The target is a DUF86 domain-containing protein from Candidatus Uhrbacteria, possibly one domain of a longer chain. The binder is a nanobody, numbered sequentially along the chain shown.

Target sequence: MGNDQLYSDHIHEAIVNIKTFVAGMTYEQFMNDKKTYSAVLRELIVIGEAAKRLSEKFRQSHNTIPWHDVSGFRDKAVHDYAELNAAYIWETITRDLPLLERELGK
Starting binder sequence: QVQLVESGGGSVQAGGSLRLSCAASGTTLSTSLVGWFRQAPGKEREGVAALRSSDGSTYYADSVKGRFTVSLDNAKNTVYLQMNSLKPEDTALYYCAAVRRFRLVVGSPESYDYWGQGTQVTVSA

In silico complex, binder last:
Amino acid sequence: MGNDQLYSDHIHEAIVNIKTFVAGMTYEQFMNDKKTYSAVLRELIVIGEAAKRLSEKFRQSHNTIPWHDVSGFRDKAVHDYAELNAAYIWETITRDLPLLERELGK
Amino acid sequence: QVQLVESGGGSVQAGGSLRLSCAASGTTLSTSLVGWFRQAPGKEREGVAALRSSDGSTYYADSVKGRFTVSLDNAKNTVYLQMNSLKPEDTALYYCAAVRRFRLVVGSPESYDYWGQGTQVTVSA
């Protein structure tokens, strides 16, 4: 279980799940859909936990990714106001996750 | 209207130093993610360094780590890139970029909303 490929695959799978969960939604629909919002947060936790398990060598080879922030992203998001958290999460999943997925595929 | 203006570029021999500046108007860099990028002829624009001003965290590309340092002067609303031990392969057009929110990938041009026009750095052997 210390295999970087395994944890990288977990991150990719979580990103795919998030894409599936929010497919066809607007931001307003997302912020008002408690079930989808909760499912997305769960997947962000999976991403954070898998990121903690990646080796230092892997992290250095993907140094455009702020691994400290990725591993703690879920906790950062929930410290803000609920509406602000939803906006940050929405922009994260629509703008940042595609870039993260692309960087991991390198 | 946000404007970023780079300065401090120039020509230097290998081993030398330069300090680039990125002065901002229309936004406050102390609450921004600020990135430095460079583009050599025939190459894609690449991330060099970034500073998340809110907590002071930094990112550096492996090729520049230990040689380049990014910093903020809050009073002047200016971010600096100190470039030491310069090499010919550091020759490029250097850009400052900024965005006013958190990003998961800081080394990608697609993460940034505002861009300067660039300042040329040329390092001769």
């Amino acid at each position: 279980m210390g295999n970087d490929q395994l944890y990288s695959d977990h991150i990719h799978e979580a990103i795919v799940n998030i894409k599936t969960f929010v497919a066809g939604m607007t931001y307003e629909q997302f912020m008002n859909d408690k079930k989808t919002y909760s499912a997305v947060l769960r997947e962000l936790i999976v991403i954070g936990e898998a990121a903690k398990r990646l080796s230092e060598k892997f992290r250095q080879s993907h140094n455009t990714i702020p691994w400290h922030d990725v591993s703690g992203f879920r906790d950062k998001a929930v410290h803000d106001y609920a509406e602000l958290n939803a906006a940050y999460i929405w922009e994260t999943i629509t703008r940042d996750l595609p870039l993260l997925e692309r960087e991991l595929g390198k | 209207q946000v404007q970023l203006v780079e300065s401090g570029g120039g020509s230097v021999q290998a081993g030398g130093s330069l300090r680039l500046s990125c002065a901002a108007s229309g936004t406050t860099l102390s609450t921004s993610l600020v990135g430095w990028f460079r583009q050599a002829p025939g190459k894609e624009r690449e991330g060099v360094a970034a500073l998340r001003s809110s907590d002071g965290s930094t990112y550096y590309a492996d090729s520049v780590k230990g040689r380049f340092t990014v910093s903020l002067d809050n009073a002047k609303n200016t971010v600096y890139l100190q470039m030491n031990s310069l090499k010919p392969e550091d020759t490029a057009l250097y850009y400052c970029a900024a965005v006013r929110r958190f990003r998961l990938v800081v080394g990608s041009p697609e993460s940034y909303d505002y861009w300067g026009q660039g300042t040329q750095v040329t390092v001769s052997a």

The site on the target combined a short loop, Asn63 to Pro66, with helical residues running from Asp69 to Lys76 and from Tyr88 to Glu103. It offered a greasy strip (Val70, Phe73, Leu97, Leu99, Leu100) bordered by acids (Asp69, Glu91, Asp96) and bases (Lys76, Arg95, Arg102). The binder met it mostly with CDR3, residues 101 to 113, helped by Arg52 and Tyr59 in CDR2. All structures and outcomes here were computed, so real experiments could show different effects on binding.

The starting design was the first reference. Each round was compared with the reference of that moment.

## Round 1: positions 59 and 105

The mutations were Tyr59 to Arg and Val105 to Gly. In the reference, Tyr59 lay against the target's Asn63 and Thr64, while Val105 in CDR3 covered Leu99 and Leu100.

Carrying both mutations, the binder was predicted to be severely impaired in binding relative to the reference, which stayed in place. The model gave no reliable placement, so no new contacts could be read. Glycine has no side chain to cover the leucines, which may have contributed, but the round did not separate the two changes.

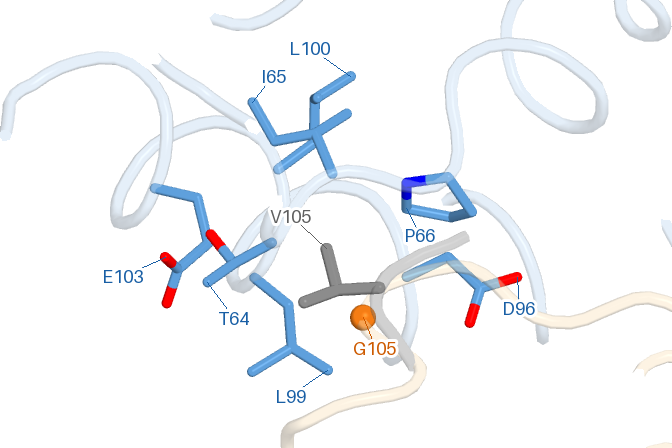
Val105 to Gly in close-up, with the old side chain gray, the new one orange and target residues blue, among them Leu99, Leu100 and Glu103. Each close-up shows one of several predicted models, with close polar atoms joined by dashes; the text goes by what most predictions agree on, which may be fewer bonds.

## Round 2: positions 52 and 103

The mutations were Arg52 to Phe and Arg103 to Ala. Arg52 in CDR2 formed a salt bridge with the target's Asp69, though it also sat near the like-charged Lys76. Arg103 in CDR3 paired with Glu91 and Asp96, close to Arg95.

With Arg52 to Phe and Arg103 to Ala in place, predicted binding fell sharply, and the reference was kept. The variant's position on the target was too uncertain to interpret. Both mutations removed a positive charge that had faced acids, a likely reason for the loss.

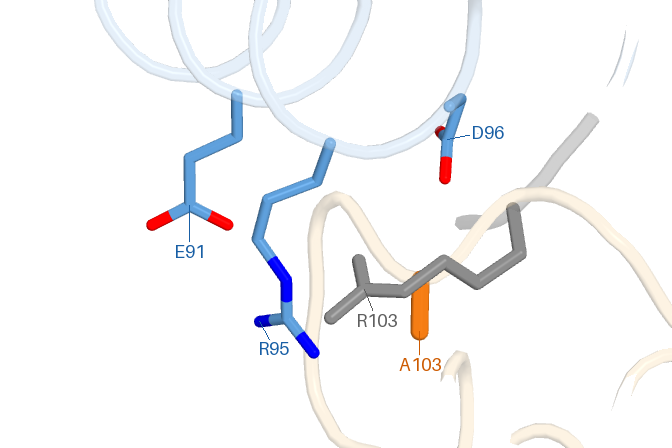
Arg103 to Ala laid onto the earlier design's pose, with target residues Glu91, Arg95 and Asp96.

## Round 3: positions 59 and 103

The mutations were Tyr59 to Ile and Arg103 to Asp. The reference still had Tyr59 against Asn63 and Thr64, and Arg103 bridged to the target's Glu91 and Asp96.

The modeled complex suggested that Tyr59 to Ile with Arg103 to Asp, versus the reference, greatly loosened binding to the target. The reference did not change, and no dependable contacts emerged. Aspartate would bring negative charge towards two acids, so repulsion is a plausible cause, though the share due to isoleucine is unknown.

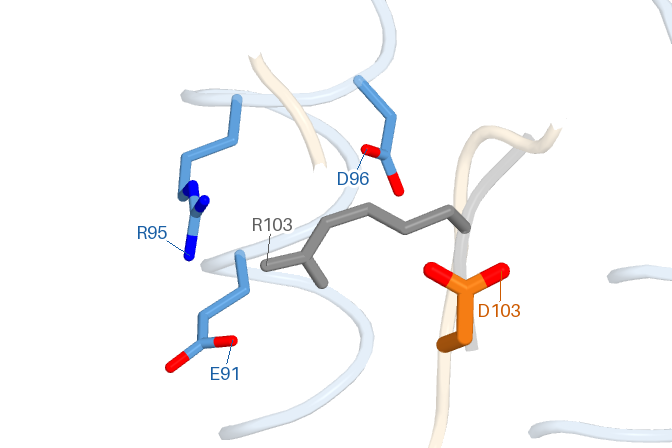
Arg103 to Asp laid onto the earlier design's pose, beside target residues Glu91, Arg95 and Asp96.

## Round 4: positions 103 and 104

The mutations were Arg103 to Lys and Leu104 to Tyr. Arg103 made the salt bridges already described. Leu104, its CDR3 neighbor, nestled among the target's Val70, Phe73, Thr92 and Asp96, and its backbone hydrogen-bonded to Asp96.

Comment attached to Arg103 to Lys with Leu104 to Tyr: predicted to hurt binding badly. The reference stood, and the new interface could not be resolved. Lysine keeps the positive charge, so charge loss does not explain this result. Tyrosine's greater bulk and polar hydroxyl may have suited the greasy site poorly.

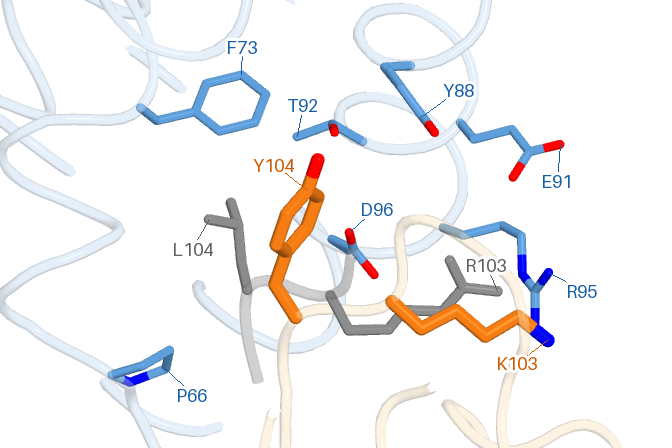
Leu104 to Tyr and Arg103 to Lys laid onto the earlier design's pose, near target residues Phe73, Glu91 and Asp96.

## Round 5: positions 59 and 101

The mutations were Tyr59 to Gln and Arg101 to Trp. Tyr59 covered the Asn63 and Thr64 loop. Arg101, at the start of the CDR3 contact stretch, lay on the target's Tyr88 and Glu91, formed salt bridges with Glu91 and Asp96, and hydrogen-bonded to Thr92.

With Tyr59 to Gln and Arg101 to Trp, the predicted association of this binder with the target seemed to deteriorate severely. The reference remained, and the model settled on no clear binding arrangement. Tryptophan can stack but carries no charge to answer the two acids, a likely part of the problem.

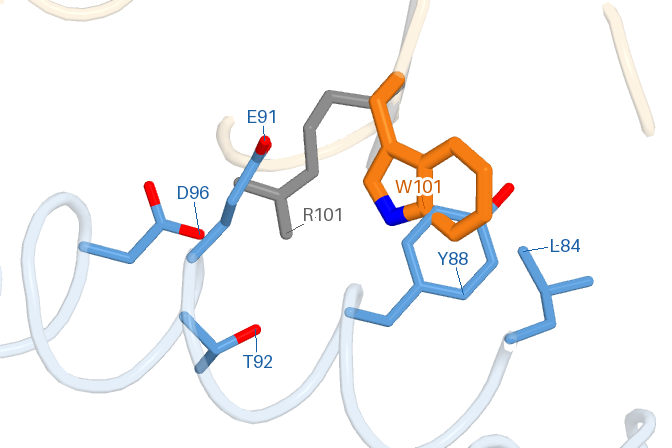
Arg101 to Trp laid onto the earlier design's pose, with target residues Tyr88, Glu91, Thr92 and Asp96.

## Round 6: positions 104 and 107

The mutations were Leu104 to Met and Gly107 to Leu. Leu104 sat in the greasy strip as before, while Gly107 in CDR3 made only marginal contact with the target's Thr64.

Carrying both mutations, the binder was predicted to be greatly improved in binding relative to the reference, and it became the new reference. Met104 now touched Val70, Asp96, Leu97 and Leu100 and kept its backbone hydrogen bond to Asp96. Leu107 rested on Thr64, and Tyr59 moved from Asn63 to Pro66. Added greasy surface at 107 may have helped, but the pair was not separated.

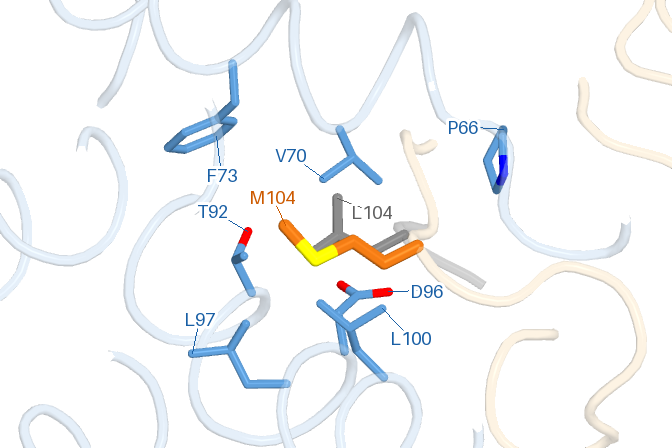
Leu104 to Met in close-up, with target residues Val70, Phe73, Leu97 and Leu100.

## Round 7: positions 110 and 112

The mutations were Glu110 to Asp and Tyr112 to Asn. Glu110 in CDR3 touched the target's Leu99, formed a salt bridge with Arg102, and hydrogen-bonded to Arg95 through its backbone. Tyr112 only grazed Arg95.

With Glu110 to Asp and Tyr112 to Asn in place, predicted binding dropped steeply, so the round 6 design stayed the reference. No contacts could be assigned with confidence. Both new side chains are smaller, which may have left gaps, but the earlier contacts do not show which change mattered.

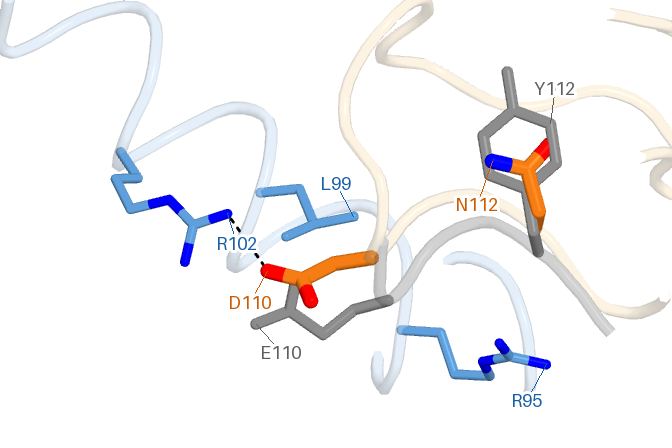
Glu110 to Asp and Tyr112 to Asn in close-up, with target residues Arg95, Leu99 and Arg102.

## Round 8: positions 106 and 111

The mutations were Val106 to Thr and Ser111 to Phe. Val106 in CDR3 lay on the target's Thr64 and Pro66 and shared a backbone-to-backbone hydrogen bond with Thr64. Ser111 made slight contact with Arg95 and Leu99.

The modeled complex suggested that Val106 to Thr with Ser111 to Phe, versus the reference, loosened binding to the target by a wide margin. The reference was unchanged, and the variant's pose could not be trusted. Threonine is more polar than valine and phenylalanine far larger than serine; either could have disturbed the fit.

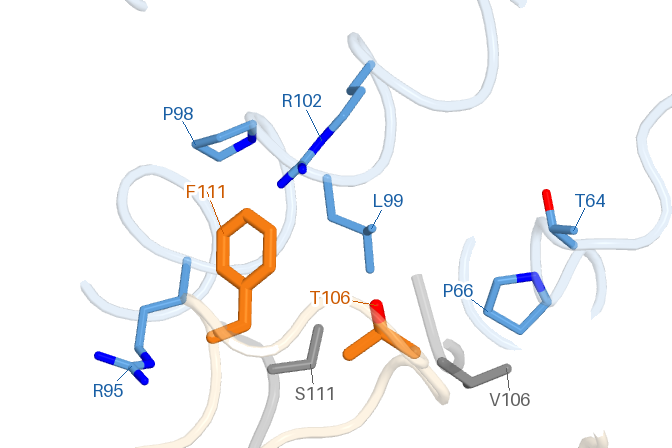
Val106 to Thr and Ser111 to Phe in close-up, with target residues Thr64, Pro66, Arg95 and Leu99.

## Round 9: positions 102 and 104

The mutations were Phe102 to Glu and Met104 to Leu. Phe102 in CDR3 covered the target's Asp69 and Val70. Met104 reached Val70, Asp96, Leu97 and Leu100.

Comment attached to Phe102 to Glu with Met104 to Leu: predicted to help binding, by a plain margin. This design became the reference. Leu104 touched Asp69, Val70, Phe73 and Asp96 and retained its backbone hydrogen bond. Glu102, however, sat near the like-charged Asp69, so the contacts do not clearly explain the gain.

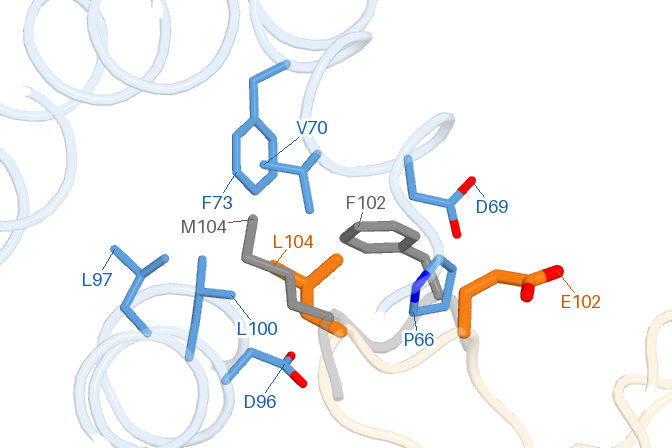
Met104 to Leu and Phe102 to Glu in close-up, with target residues Asp69, Val70, Phe73 and Leu97.

## Round 10: positions 101 and 107

The mutations were Arg101 to Ser and Leu107 to Pro. Arg101 lay on the target's Tyr88, bridged to Glu91 and Asp96, and hydrogen-bonded to Thr92. Leu107 rested on Thr64.

With Arg101 to Ser and Leu107 to Pro, the predicted association of this binder with the target seemed to deteriorate drastically. The round 9 design remained the reference, and the model offered no firm view of the new interface. Serine is short and uncharged, so losing the salt bridges probably mattered, while proline's separate effect stayed unknown.

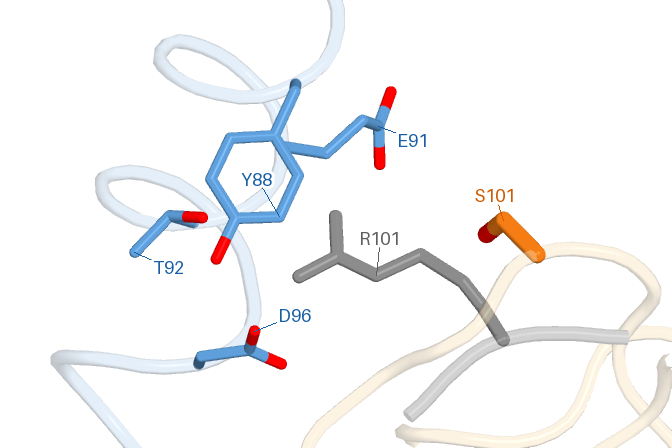
Arg101 to Ser in close-up, with target residues Tyr88, Glu91, Thr92 and Asp96.

## Round 11: positions 111 and 113

The mutations were Ser111 to Asp and Asp113 to Trp. Ser111 lightly touched the target's Arg95 and Leu99, and Asp113, near the end of CDR3, formed a salt bridge with Arg95.

Carrying these two mutations, the binder was predicted to be heavily impaired in binding relative to the reference, which was retained. Its contacts were left undefined. Tryptophan replaced a small acid with a large neutral ring, so lost charge pairing or crowding may have been to blame.

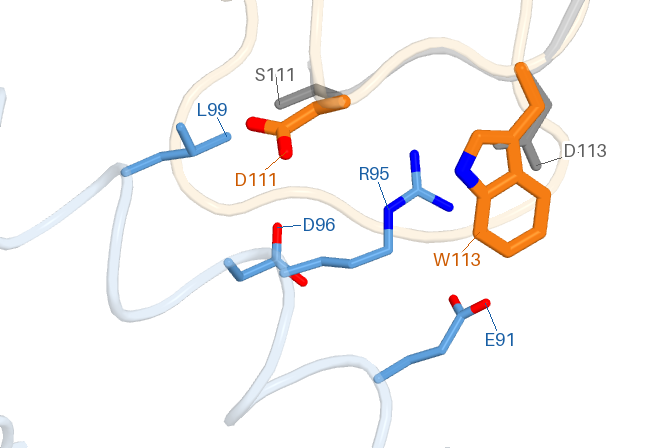
Asp113 to Trp and Ser111 to Asp laid onto the earlier design's pose, with target residues Glu91, Arg95, Asp96 and Leu99.

## Round 12: positions 101 and 107

The mutations were Arg101 to Leu and Leu107 to Tyr. Arg101 held its contacts with the target's Tyr88, Glu91, Thr92 and Asp96, and Leu107 its contact with Thr64.

With Arg101 to Leu and Leu107 to Tyr in place, predicted binding fell far below the reference, which carried on. The variant could not be placed convincingly. Leucine has bulk but no charge for the acids at this spot, a likely weakness; the effect of Tyr107 was not isolated.

## Round 13: positions 59 and 112

The mutations were Tyr59 to Thr and Tyr112 to Asn. Tyr59 now lay against the target's Thr64 and Pro66, and Tyr112 brushed Arg95.

The modeled complex suggested that Tyr59 to Thr with Tyr112 to Asn, versus the reference, loosened binding to the target very substantially. The reference held, and no interpretable interface came from the model. Both mutations swapped a broad aromatic ring for a small side chain, so lost contact surface is a reasonable explanation.

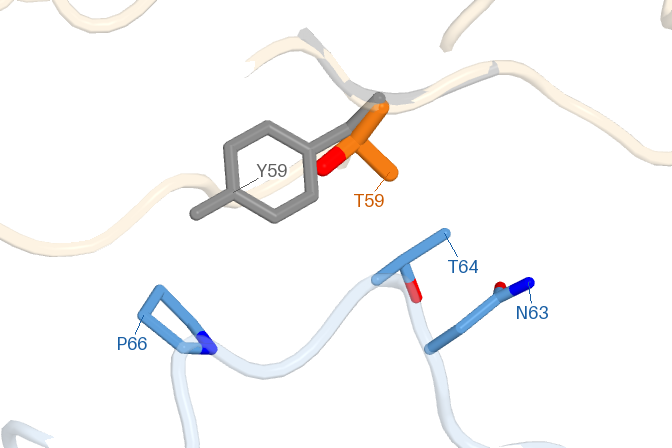
Tyr59 to Thr laid onto the earlier design's pose, with target residues Asn63, Thr64 and Pro66.

## Round 14: positions 102 and 106

The mutations were Glu102 to Asp and Val106 to Ile. Glu102 sat near the target's like-charged Asp69, and Val106 covered Thr64 and Pro66.

Comment attached to Glu102 to Asp with Val106 to Ile: predicted to matter little for binding. The reference was kept. Asp102 stayed near Asp69, and Ile106 covered the same two residues, with a backbone-to-backbone hydrogen bond to Thr64. Arg103 lost its salt bridge with Glu91 but lay on Asp96. Both replacements preserved the chemical character of the originals, consistent with the small effect.

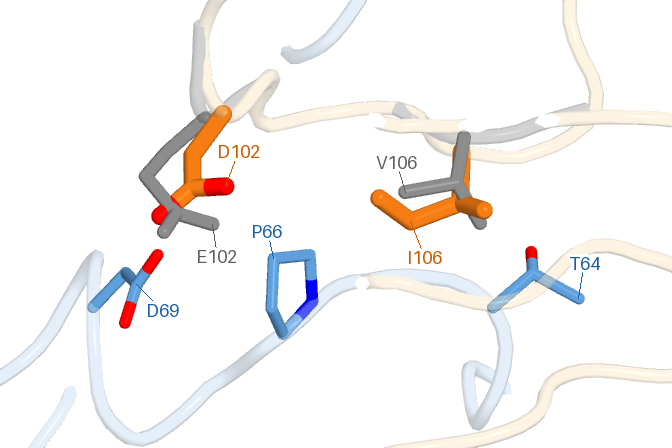
Val106 to Ile and Glu102 to Asp in close-up, with target residues Thr64, Pro66 and Asp69.

## Round 15: positions 102 and 110

The mutations were Glu102 to Arg and Glu110 to Gln. Glu102 still faced the target's Asp69, while Glu110 touched Leu99, bridged to Arg102 and held Arg95 through its backbone.

With Glu102 to Arg and Glu110 to Gln, the predicted association of this binder with the target seemed to hold at about the same level, and the reference was not replaced. Arg102 of the binder gained a salt bridge with Asp69. Gln110 lost the one with the target's Arg102 but kept its other contacts. The gained and lost charge pairs may have offset each other.

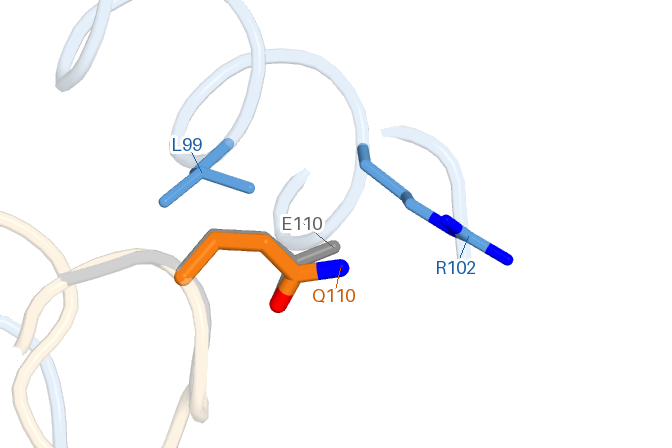
Glu110 to Gln in close-up, with target residues Leu99 and Arg102.

## Round 16: positions 52 and 104

The mutations were Arg52 to Lys and Leu104 to Met. Arg52 bridged to the target's Asp69, and Leu104 touched Asp69, Val70, Phe73 and Asp96.

Carrying both mutations, the binder was predicted to be clearly improved in binding relative to the reference, and it took over that role. Lys52 kept the salt bridge. Met104 met Val70, Phe73, Asp96 and Leu97, with its backbone hydrogen bond intact. Methionine's flexibility may have helped it reach Leu97, but neither mutation can claim the gain alone.

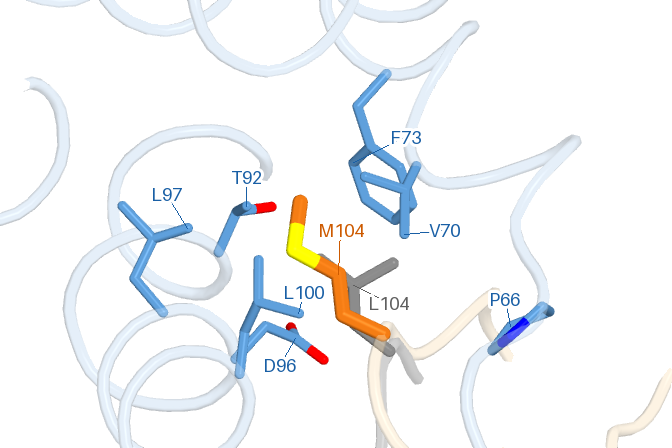
Leu104 to Met in close-up, with target residues Val70, Phe73, Asp96 and Leu97.

## Round 17: positions 101 and 106

The mutations were Arg101 to Phe and Val106 to Thr. Arg101 lay on the target's Tyr88, bridged to Glu91 and Asp96, and hydrogen-bonded to Thr92 and the backbone of Tyr88. Val106 covered Thr64 and Pro66 and held Thr64 backbone to backbone.

With Arg101 to Phe and Val106 to Thr in place, predicted binding collapsed relative to the reference, which stayed. The model could not fix the variant on the site. Phenylalanine cannot replace arginine's charge or hydrogen bonds, probably a major handicap, though Thr106 may have added to it.

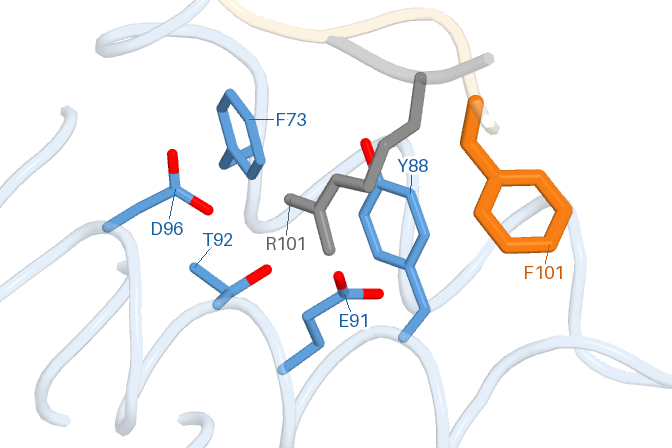
Arg101 to Phe laid onto the earlier design's pose, with target residues Tyr88, Glu91, Thr92 and Asp96.

## Round 18: positions 102 and 105

The mutations were Glu102 to Thr and Val105 to Gln. In this reference Glu102 formed a salt bridge with the target's Lys76, and Val105 touched Leu99 and Glu103.

The modeled complex suggested that Glu102 to Thr with Val105 to Gln, versus the reference, did not appreciably change binding to the target, so the reference stayed. Thr102 touched Asp69 and hydrogen-bonded to Tyr88. Gln105 hydrogen-bonded to Thr64 and lay along Thr64, Ile65 and Leu99. New polar contacts may have compensated for the lost salt bridge.

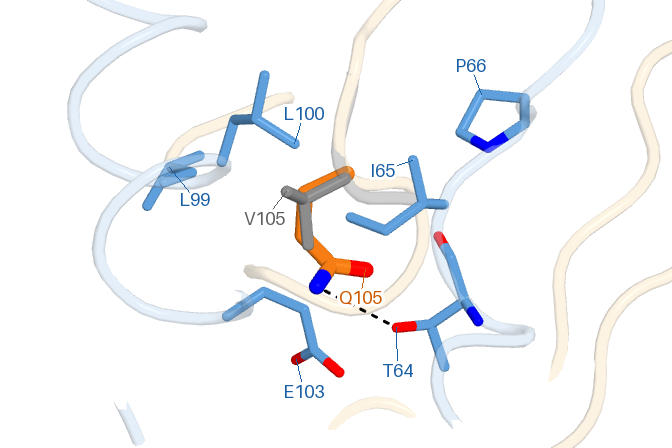
Val105 to Gln in close-up, with target residues Thr64, Ile65, Leu99 and Glu103.

## Round 19: positions 101 and 113

The mutations were Arg101 to Ala and Asp113 to Asn. Arg101 made the same contacts as in round 17, and Asp113 bridged to the target's Arg95 while sitting near the like-charged Glu91.

Comment attached to Arg101 to Ala with Asp113 to Asn: predicted to hurt binding severely. The reference was not displaced. Ala101 kept no steady contact with the target, whereas Asn113 still hydrogen-bonded to Arg95. That contrast points towards the loss at 101, without proving it.

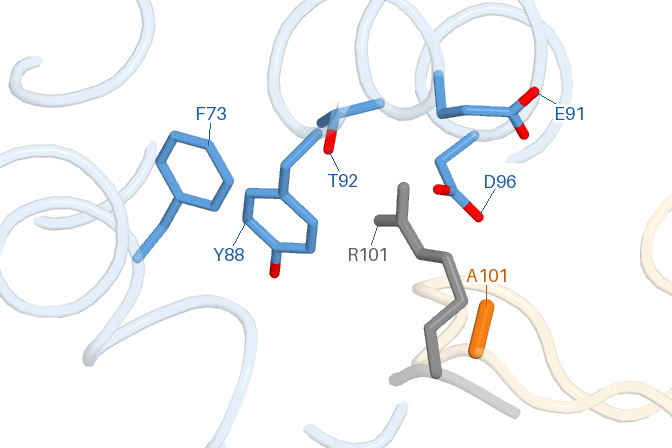
Arg101 to Ala in close-up, with target residues Tyr88, Glu91, Thr92 and Asp96.

## The final design

The round 16 design was the overall best, predicted to bind far better than the start. It carried Arg52 to Lys, Phe102 to Glu, Leu104 to Met and Gly107 to Leu.

Final binder sequence: QVQLVESGGGSVQAGGSLRLSCAASGTTLSTSLVGWFRQAPGKEREGVAALKSSDGSTYYADSVKGRFTVSLDNAKNTVYLQMNSLKPEDTALYYCAAVRRERMVVLSPESYDYWGQGTQVTVSA

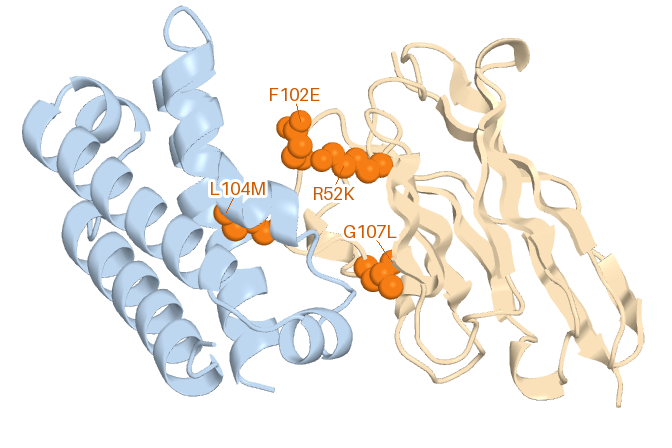
The whole final complex, with the target pale blue, the binder pale orange and the side chains that differ from the start shown as orange spheres.

## What this target wants from a binder

The predictions favored a positively charged CDR3 anchor facing Glu91 and Asp96. Arg101 was the clearest case: tryptophan, serine, leucine, phenylalanine and alanine all came with large predicted losses, though always beside a second mutation. Arg103 also looked worth keeping. Alanine, aspartate and even lysine fared badly there, again only in pairs. At 52, lysine kept the salt bridge with Asp69 in a design that improved, while phenylalanine appeared in one that failed.

Between these charges, the greasy strip favored a flexible, unbranched or leucine-like side chain at 104. Methionine and leucine both appeared in improved designs, and tyrosine in a poor one. Near Thr64 and Pro66, valine or isoleucine suited 106, while threonine twice accompanied heavy losses. Leucine at 107 looked promising; proline and tyrosine did not, although Arg101 was changed both times. Tyr59 is best left aromatic, since arginine, isoleucine, glutamine and threonine all sat in failing pairs.

Some positions looked more forgiving. Position 102 accepted acidic, basic and small polar side chains, and 105 accepted glutamine, though glycine there came with a large loss. At 110, glutamine was tolerated but the shorter aspartate was in a failing pair. Asp113 is safest kept opposite Arg95, and Ser111 and Tyr112 left alone, because every change tried at these three accompanied a large predicted loss. Single mutations would be the most useful next test, as no round isolated one change.